# Refining a nanobody against Hfq

The target is Hfq, a bacterial RNA-binding protein, here from Bacillota. The site covers a face of its β-sheet and an extended stretch near its C terminus.

Target sequence: MKNTINIQDQFLNQLRKEGIQVTVFLLNGFQLRGYIKGFDNFTVLLEVQGKQQLIYKHAISTFAPERNIHFETEQ

Starting nanobody: QVQLVESGGGLVQAGGSLRLSCAASGSLSNIILQGWYRQAPGKERELVAAIINGRIKYYADSVKGRFTISRDNAKNTVYLQMNSLKPEDTAVYYCNFIDLNLLRGRISVNTYWGKGTPVTVSS

Here is the predicted structure of the unmutated complex.
Amino acid sequence: MKNTINIQDQFLNQLRKEGIQVTVFLLNGFQLRGYIKGFDNFTVLLEVQGKQQLIYKHAISTFAPERNIHFETEQ
Amino acid sequence: QVQLVESGGGLVQAGGSLRLSCAASGSLSNIILQGWYRQAPGKERELVAAIINGRIKYYADSVKGRFTISRDNAKNTVYLQMNSLKPEDTAVYYCNFIDLNLLRGRISVNTYWGKGTPVTVSS
């Protein structure tokens, strides 16, 4: 069966492609602000003030983009 | 068109308090974030406080215990109560709302910013 919804990948890829700054709210109550440099099924690579941080997706609550972002789903 | 209007900034002595307000004009369909950022001269804009999905509050470490974020019942206005102010809190404070819209397979994450309200804390 075809995978019909991949909102996470579309969203993260759009942020990475457009170089949009994002605030990443973590489940532990901290937040980071930077640029998505890459991601896979389990992790997000975030550049914060010129330094790379690898963040496990299960530690993330919400992404807050600095600018408008639009993307299509596979529906 | 949505516009955010901030008020409550100004000049205050260290140890004092200010209350910032930010009101949204226009219709927002699904607010996922309401918050405050600040930018001091020569520094990057940084998060001060945010409410996620109307429930979860986040604060920068530098303001925890001194600042309180809240909102009105209509969810159109967000507040920042700033107590025990320090000269390091001097910045332009920006209101931020994020709205999520899904229509016919297109997701729009709309990010709105106010024009900013200056806060100066004198020693």
């Amino acid at each position: 069966m075809k995978n019909t919804i991949n909102i996470q990948d579309q969203f993260l890829n759009q942020l990475r492609k457009e170089g949009i700054q994002v605030t990443v709210f973590l489940l532990n109550g901290f937040q980071l602000r930077g640029y998505i440099k890459g991601f896979d099924n389990f992790t997000v690579l975030l550049e914060v003030q010129g330094k790379q941080q690898l963040i496990y997706k299960h530690a993330i609550s919400t992404f807050a983009p600095e600018r408008n972002i639009h993307f299509e789903t596979e529906q | 068109q949505v516009q955010l209007v901030e008020s409550g900034g100004g000049l205050v002595q260290a140890g004092g308090s200010l209350r910032l307000s930010c009101a949204a004009s226009g219709s927002l369909s699904n607010i996922i974030l309401q918050g405050w950022y600040r930018q001091a001269p020569g520094k990057e804009r940084e998060l001060v406080a945010a409410i996620i999905n109307g429930r979860i509050k986040y604060y920068a470490d530098s303001v925890k215990g001194r600042f309180t974020i809240s909102r009105d019942n209509a969810k159109n206005t967000v507040y920042l109560q700033m107590n025990s102010l320090k000269p390091e809190d001097t910045a332009v404070y920006y209101c931020n709302f994020i709205d999520l819209n899904l229509l016919r397979g297109r997701i729009s994450v709309n990010t709105y910013w106010g024009k900013g309200t200056p806060v100066t804390v004198s020693s």

Nothing here has been measured: all structures and outcomes are computed predictions.

At the start, binder Leu33, Leu47, Ala50, Ile52 and Tyr58 surround Hfq Phe25, while the nanobody's third binding loop, CDR3, pairs backbone to backbone with Hfq Ile69, Phe71 and Thr73. Each round builds on, and is compared with, the best design so far.

## Round 1: S108Y

Following S108Y, the complex shows improved predicted binding. Binder Ser108 hydrogen-bonds to Hfq His70, whereas tyrosine packs against it, and binder Arg106 gains a salt bridge to Hfq Glu72. The broad ring probably suits the histidine better than a small hydroxyl does. The change is kept.

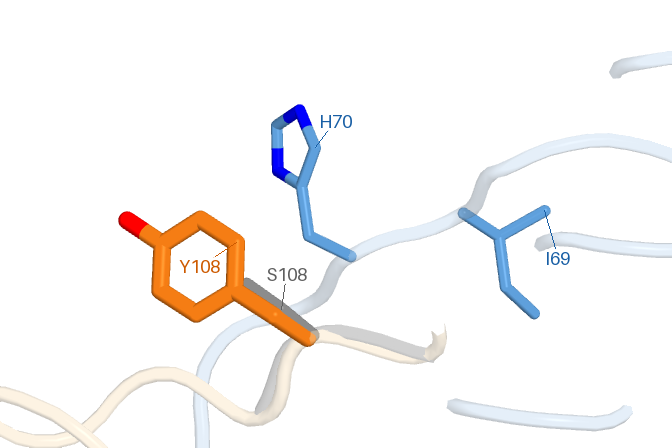
S108Y near Hfq Ile69 and His70, with the old side chain gray, the new one orange and target residues blue. Each close-up shows one of several predicted models, with close polar atoms joined by dashes; only those that persist from model to model count as bonds in the text.

## Round 2: L33P, I98Q, R106F

Predicted affinity following L33P, I98Q and R106F turns out far lower, and we drop them. The old residues meet Hfq Phe25, Ala64, His70 and Glu72; the variant cannot be placed reliably. Phenylalanine cannot keep the salt bridge and proline may distort the backbone, but their effects are inseparable here.

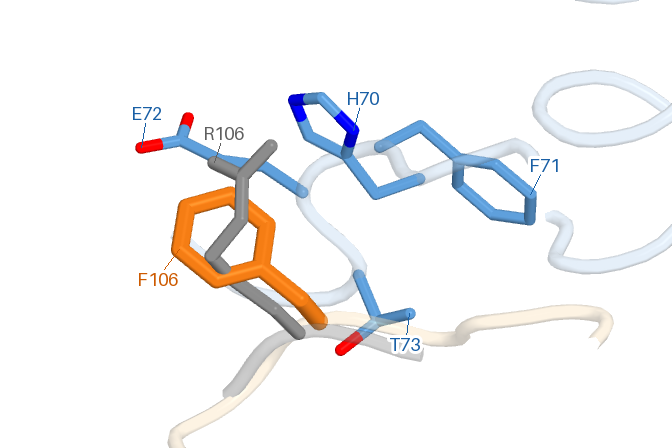
R106F beside Hfq His70, Phe71, Glu72 and Thr73.

## Round 3: A50Y, T111N

For A50Y with T111N, the computed call on binding is strongly unfavorable, and neither stays. No convincing complex emerges. Tyrosine may be too bulky where binder Ala50 touches Hfq Phe25, and asparagine may not reproduce the threonine's hydrogen bonds to the backbone of Hfq Pro65 and Arg67.

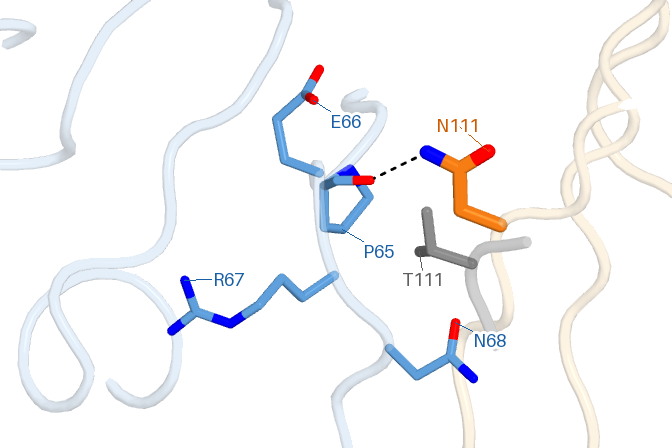
T111N alongside Hfq Pro65 through Asn68.

## Round 4: V109I, T111S

Following V109I and T111S, modelled binding improves, and both carry forward. Binder Ile109 retains the valine's contacts and also reaches Hfq Phe11, plausibly filling a hydrophobic gap. Binder Ser111 still hydrogen-bonds to the backbone of Hfq Pro65, though no longer to that of Arg67. Either change could supply the gain.

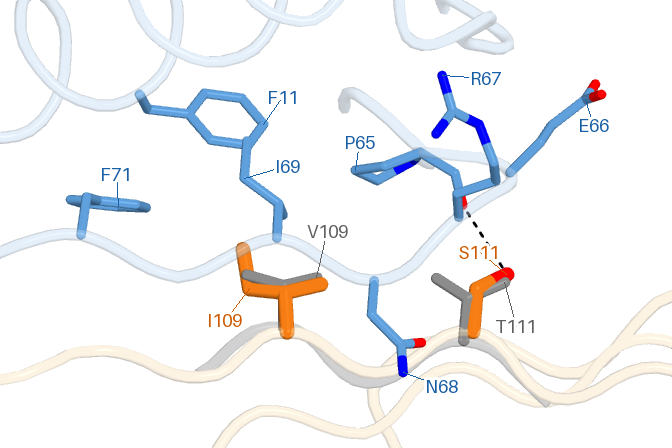
V109I and T111S with Hfq Phe11, Pro65 through Ile69, and Phe71.

## Round 5: I52Y, Y59R, R106N, S111E

Expected affinity following I52Y, Y59R, R106N and S111E is far lower, so all are discarded. The binder's position becomes uncertain. Tyrosine could crowd Hfq Phe25 and Thr62, where isoleucine fits; asparagine forfeits the salt bridge; and glutamate brings negative charge beside Hfq Glu66. Binder Tyr59 has little contact to lose, only grazing Hfq Gln31.

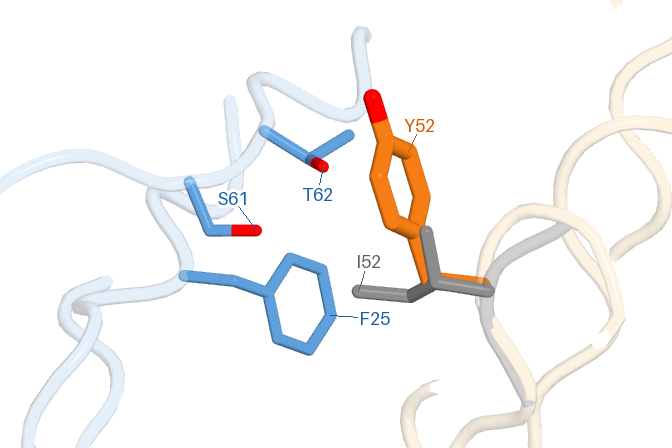
I52Y, laid onto the earlier design's pose, near Hfq Phe25, Ser61 and Thr62.

## Round 6: I107V

The predicted effect of I107V on binding is neutral, so isoleucine stays. Valine gives up packing against Hfq Ile7 and Thr73 but preserves both packing and backbone pairing with Hfq Phe71. The outer contacts therefore seem dispensable.

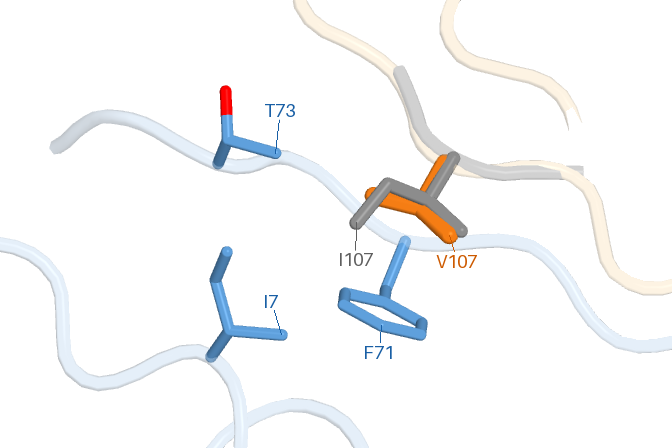
I107V among Hfq Ile7, Phe71 and Thr73.

## Round 7: I107L

Following I107L, the complex shows essentially unchanged predicted binding, and isoleucine again stays. Leucine, like valine, holds Hfq Phe71 and loses Ile7 and Thr73. The exact aliphatic shape apparently matters little here.

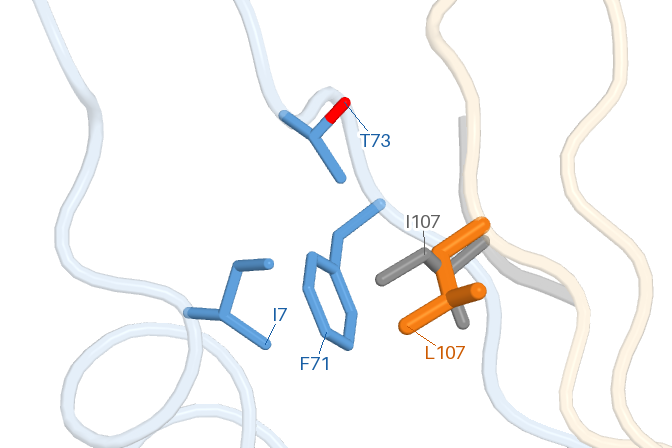
I107L among Hfq Ile7, Phe71 and Thr73.

## Round 8: I52V, I56R, L100F, I107V

Computed affinity following I52V, I56R, L100F and I107V turns out higher, and all four are adopted. Binder Arg56 hydrogen-bonds to the backbone of Hfq Leu27, where isoleucine makes no lasting contact. Binder Val52 still covers Hfq Phe25 and Thr62, binder Val107 touches Hfq Ile7 and Phe71, and position 100 remains off the interface.

Binder Asn53 and Asn110 also gain hydrogen bonds to Hfq Thr62 and His70, respectively. The new polar links may outweigh a few contacts lost elsewhere, though no single change can be credited.

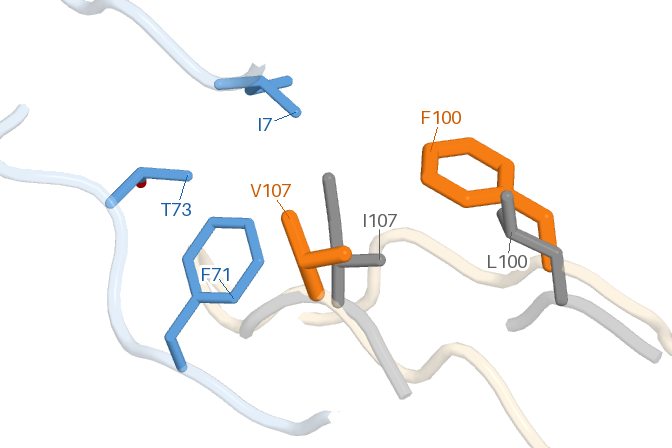
I107V and L100F, shown with Hfq Ile7, Phe71 and Thr73.

## Round 9: L33I, I98V, S111D

For L33I, I98V and S111D, the modelled call on binding is strongly unfavorable, and the set is rejected. There is no dependable placement to inspect. Aspartate may be repelled by Hfq Glu66, whose backbone the serine hydrogen-bonds to, while the other changes could disturb packing against Hfq Phe25, Ala64 and Pro65.

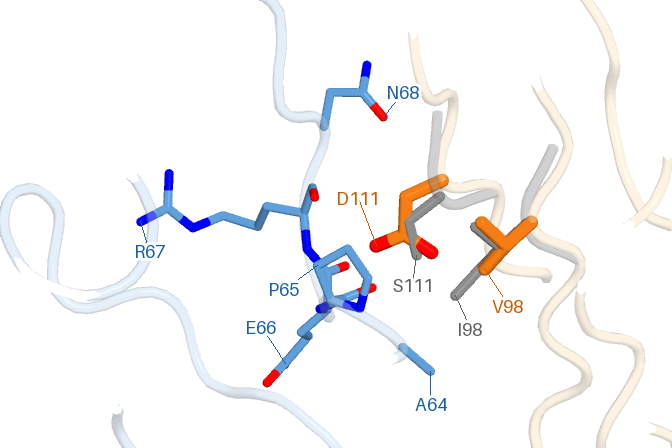
S111D and I98V, laid onto the earlier design's pose, beside Hfq Ala64 through Asn68.

## Round 10: N30R, I98V, N101A

Following N30R, I98V and N101A, predicted binding improves, and we keep all three. Their own contacts do not explain it: binder positions 30 and 101 engage Hfq neither before nor after, and valine loosens the packing against Hfq Ala64 and Pro65. The benefit may be indirect, since binder Leu33 now reaches Hfq Ala64 and binder Asn110 hydrogen-bonds to Hfq Asn68. I98V alone is thus unlikely to explain the previous round.

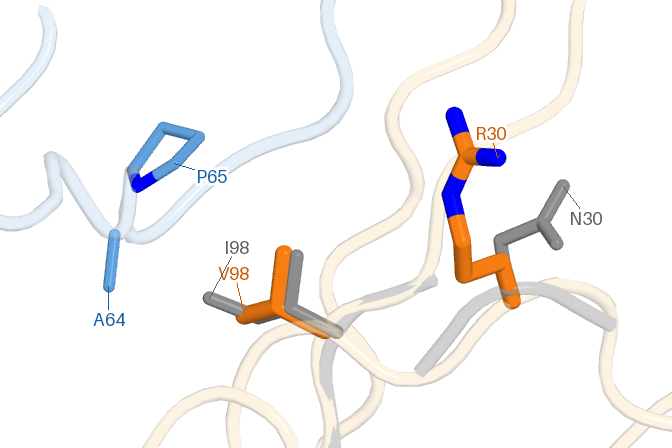
I98V and N30R, shown with Hfq Ala64 and Pro65.

## Round 11: L102I

Modelled affinity following L102I turns out about the same, so leucine remains. It merely brushes Hfq Thr73, and isoleucine brushes Hfq Ile7 instead, suggesting a peripheral position.

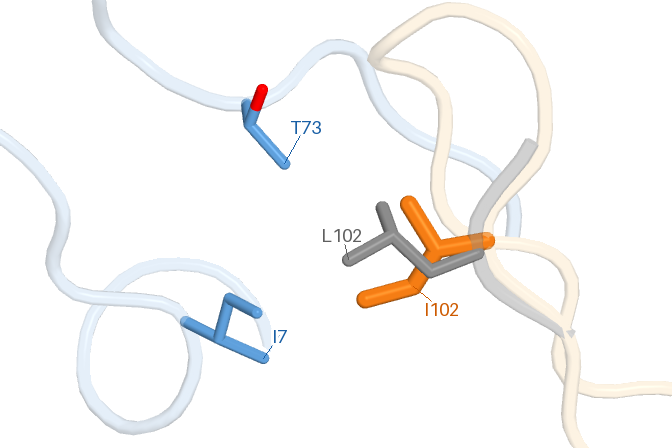
L102I near Hfq Ile7 and Thr73.

## Round 12: Q34M

The computed call on binding for Q34M is neutral, and it is not adopted. Neither side chain touches Hfq consistently. A salt bridge appears between binder Arg45 and Hfq Glu66, without evident benefit.

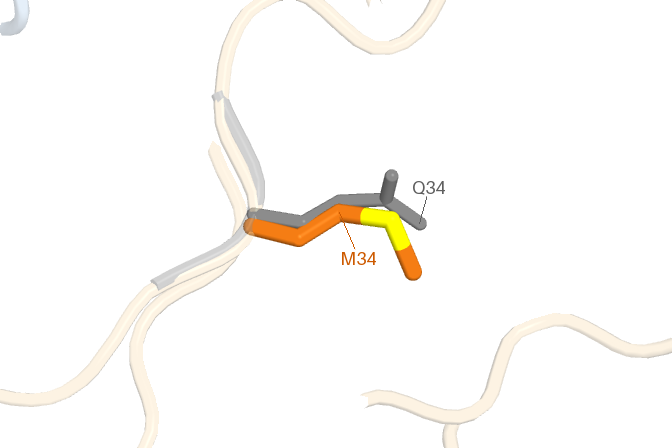
Q34M, with no Hfq residue close enough to draw.

## Round 13: I109F, S111L

Following I109F and S111L, the complex shows impaired predicted binding, and both are dropped. Binder Phe109 keeps Hfq Phe11 but loses Pro65. Binder Leu111 packs along Hfq Pro65 to Arg67, yet has no hydroxyl to bond with that backbone. Binder Tyr37 also loses its hydrogen bond to Hfq Thr23. Added hydrophobic bulk seems a poor exchange for these bonds.

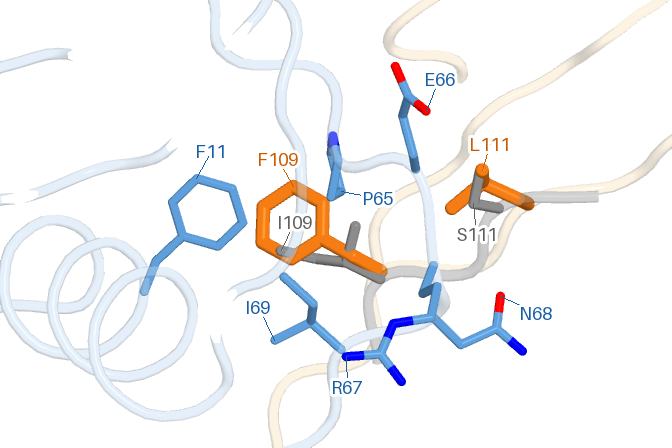
S111L and I109F with Hfq Phe11 and Pro65 through Ile69.

## Round 14: K57I, S111P

Expected affinity following K57I and S111P is lower, so neither is retained. Binder position 57 stays clear of Hfq either way. Proline, lacking both a hydroxyl and a backbone NH, still packs but loses the serine's hydrogen bonds to Hfq Pro65, Glu66 and Asn68, making it the likelier cause. Binder Asn110 also lets go of Hfq Asn68.

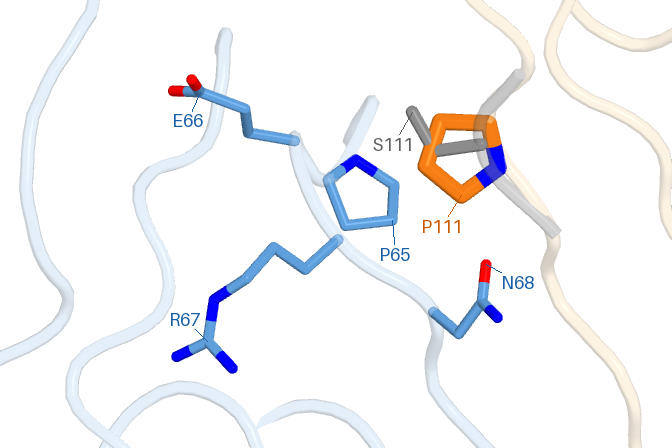
S111P alongside Hfq Pro65 through Asn68.

## Round 15: V98L, N110F

The predicted effect of V98L with N110F on binding is unfavorable, and we set them aside. Leucine restores packing against Hfq Ala64 and Pro65, although binder Leu33 loses its contact there. Phenylalanine only skims Hfq Asn68, whereas asparagine hydrogen-bonds to both Asn68 and His70. That polar loss plausibly dominates.

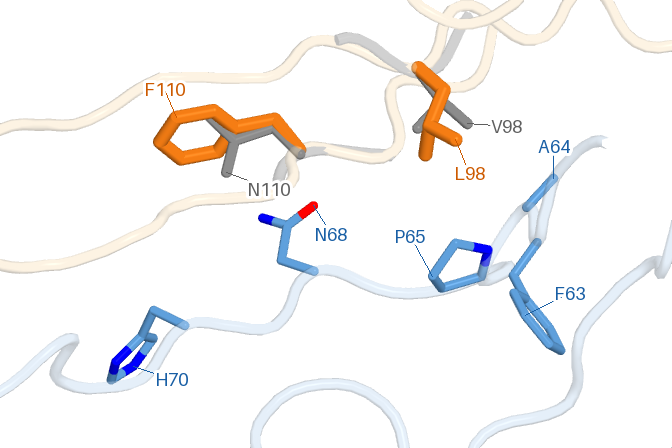
V98L and N110F with Hfq Phe63 through Pro65, Asn68 and His70.

## Round 16: R56K, F100L, N110Y

Following R56K, F100L and N110Y, modelled binding weakens, and none is kept. Lysine preserves the charge but misses the arginine's bond to the Hfq Leu27 backbone. Tyrosine packs against Hfq Asn68 without the asparagine's hydrogen bonds, and binder position 100 remains out of contact. Either polar loss could be responsible.

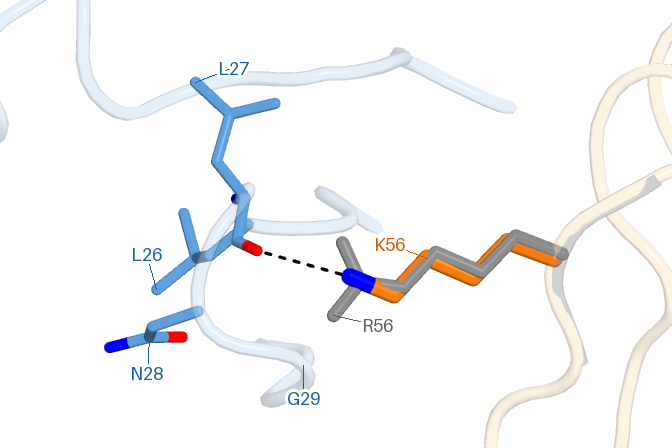
R56K beside Hfq Leu26 through Gly29.

## Round 17: Y58F, R106M, V107W, Y108M

Predicted affinity following Y58F, R106M, V107W and Y108M turns out far lower, and all are rejected. Binder Phe58 loses the tyrosine's hydrogen bond to the Hfq Leu26 backbone and its packing against Hfq Phe30. Binder Met106 packs like arginine but cannot form the salt bridge. Tryptophan adds contacts with Hfq Ile7 and Thr73, and binder Met108 still meets Hfq His70, so packing apparently cannot make up for the losses.

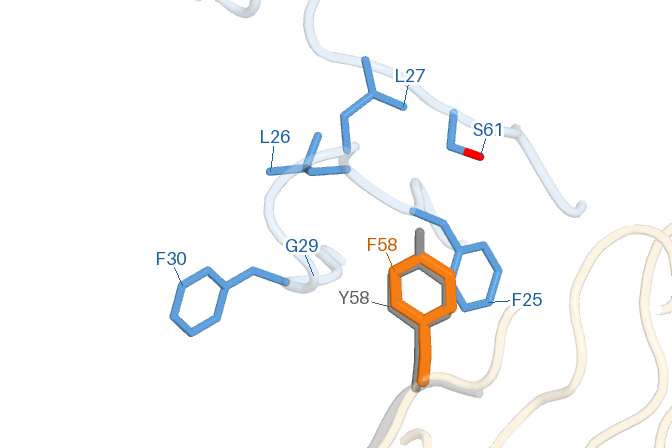
Y58F among Hfq Phe25, Leu26, Gly29 and Phe30.

## Round 18: R56F, Y58L

For R56F with Y58L, the computed call on binding is strongly unfavorable, and both are discarded. Phenylalanine finds no stable contact, while leucine keeps Hfq Phe25 and Gly29 but loses Phe30. The hydrogen bonds to the backbone of Hfq Leu26 and Leu27 both vanish, suggesting that this turn needs polar partners.

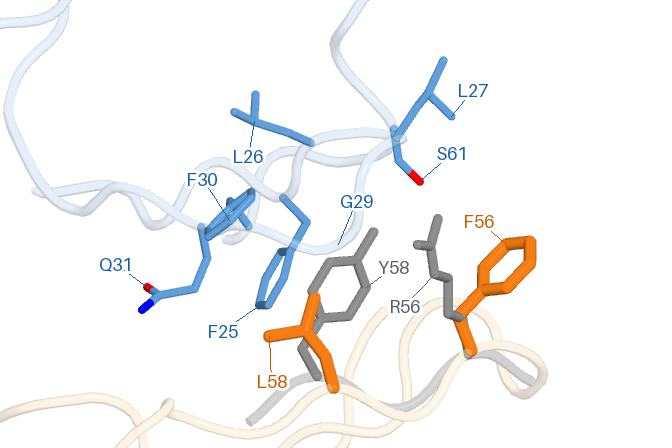
Y58L and R56F near Hfq Phe25, Leu26, Leu27, Gly29 and Phe30.

## Round 19: V98I, L103P, S111P

Following V98I, L103P and S111P, the complex shows severely impaired predicted binding, and the set is dropped. Isoleucine packs against Hfq Ala64, but binder Pro111 again removes the serine's hydrogen bonds, and binder Asn53 loses its bond to Hfq Thr62. Binder position 103 makes no sustained contact in either form, though a second proline might strain CDR3.

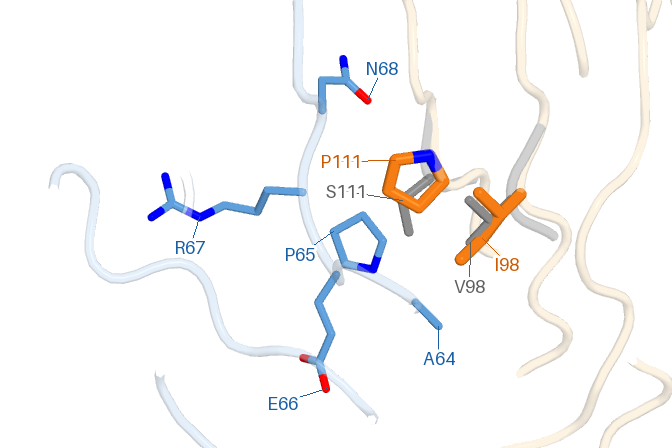
S111P and V98I beside Hfq Ala64 through Asn68.

## What Hfq wants from a binder

The best design overall comes from round 10 and is predicted to bind far better than the start, with a confidently modelled interface. It carries N30R, I52V, I56R, I98V, L100F, N101A, I107V, S108Y, V109I and T111S.

Final sequence: QVQLVESGGGLVQAGGSLRLSCAASGSLSRIILQGWYRQAPGKERELVAAIVNGRRKYYADSVKGRFTISRDNAKNTVYLQMNSLKPEDTAVYYCNFVDFALLRGRVYINSYWGKGTPVTVSS

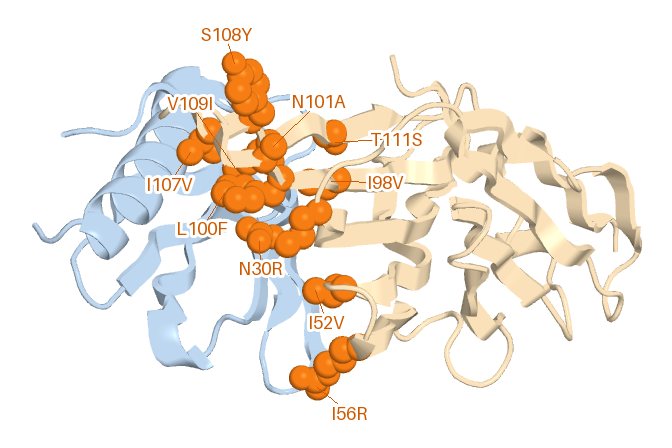
The final complex, with Hfq pale blue, the binder pale orange and side chains that differ from the start as orange spheres.

The predictions favor two gripping surfaces, although most preferences are inferred from grouped changes. Around Hfq Phe25, they favor modest aliphatic side chains, binder Leu33, Leu47, Ala50 and Val52. These are bordered by hydrogen bonds from binder Tyr58 and Arg56 to the target backbone, and from binder Asn53 to Hfq Thr62.

Along Hfq's C-terminal stretch, they favor a backbone-paired CDR3 with arginine at 106 for Hfq Glu72, valine, isoleucine or leucine at 107 for Phe71, tyrosine at 108 for His70, and isoleucine at 109 for Phe11 and Pro65. Asparagine at 110 and a small hydroxyl side chain at 111 complete the hydrogen bonding.

Designs fare worse in the predictions when they include aromatics at binder positions 50, 52 or 110, or acidic residues, asparagine, leucine or proline at 111. Above all, the models argue against trading the hydrogen bonds and salt bridge at binder positions 56, 58, 106, 110 and 111 for hydrophobic packing.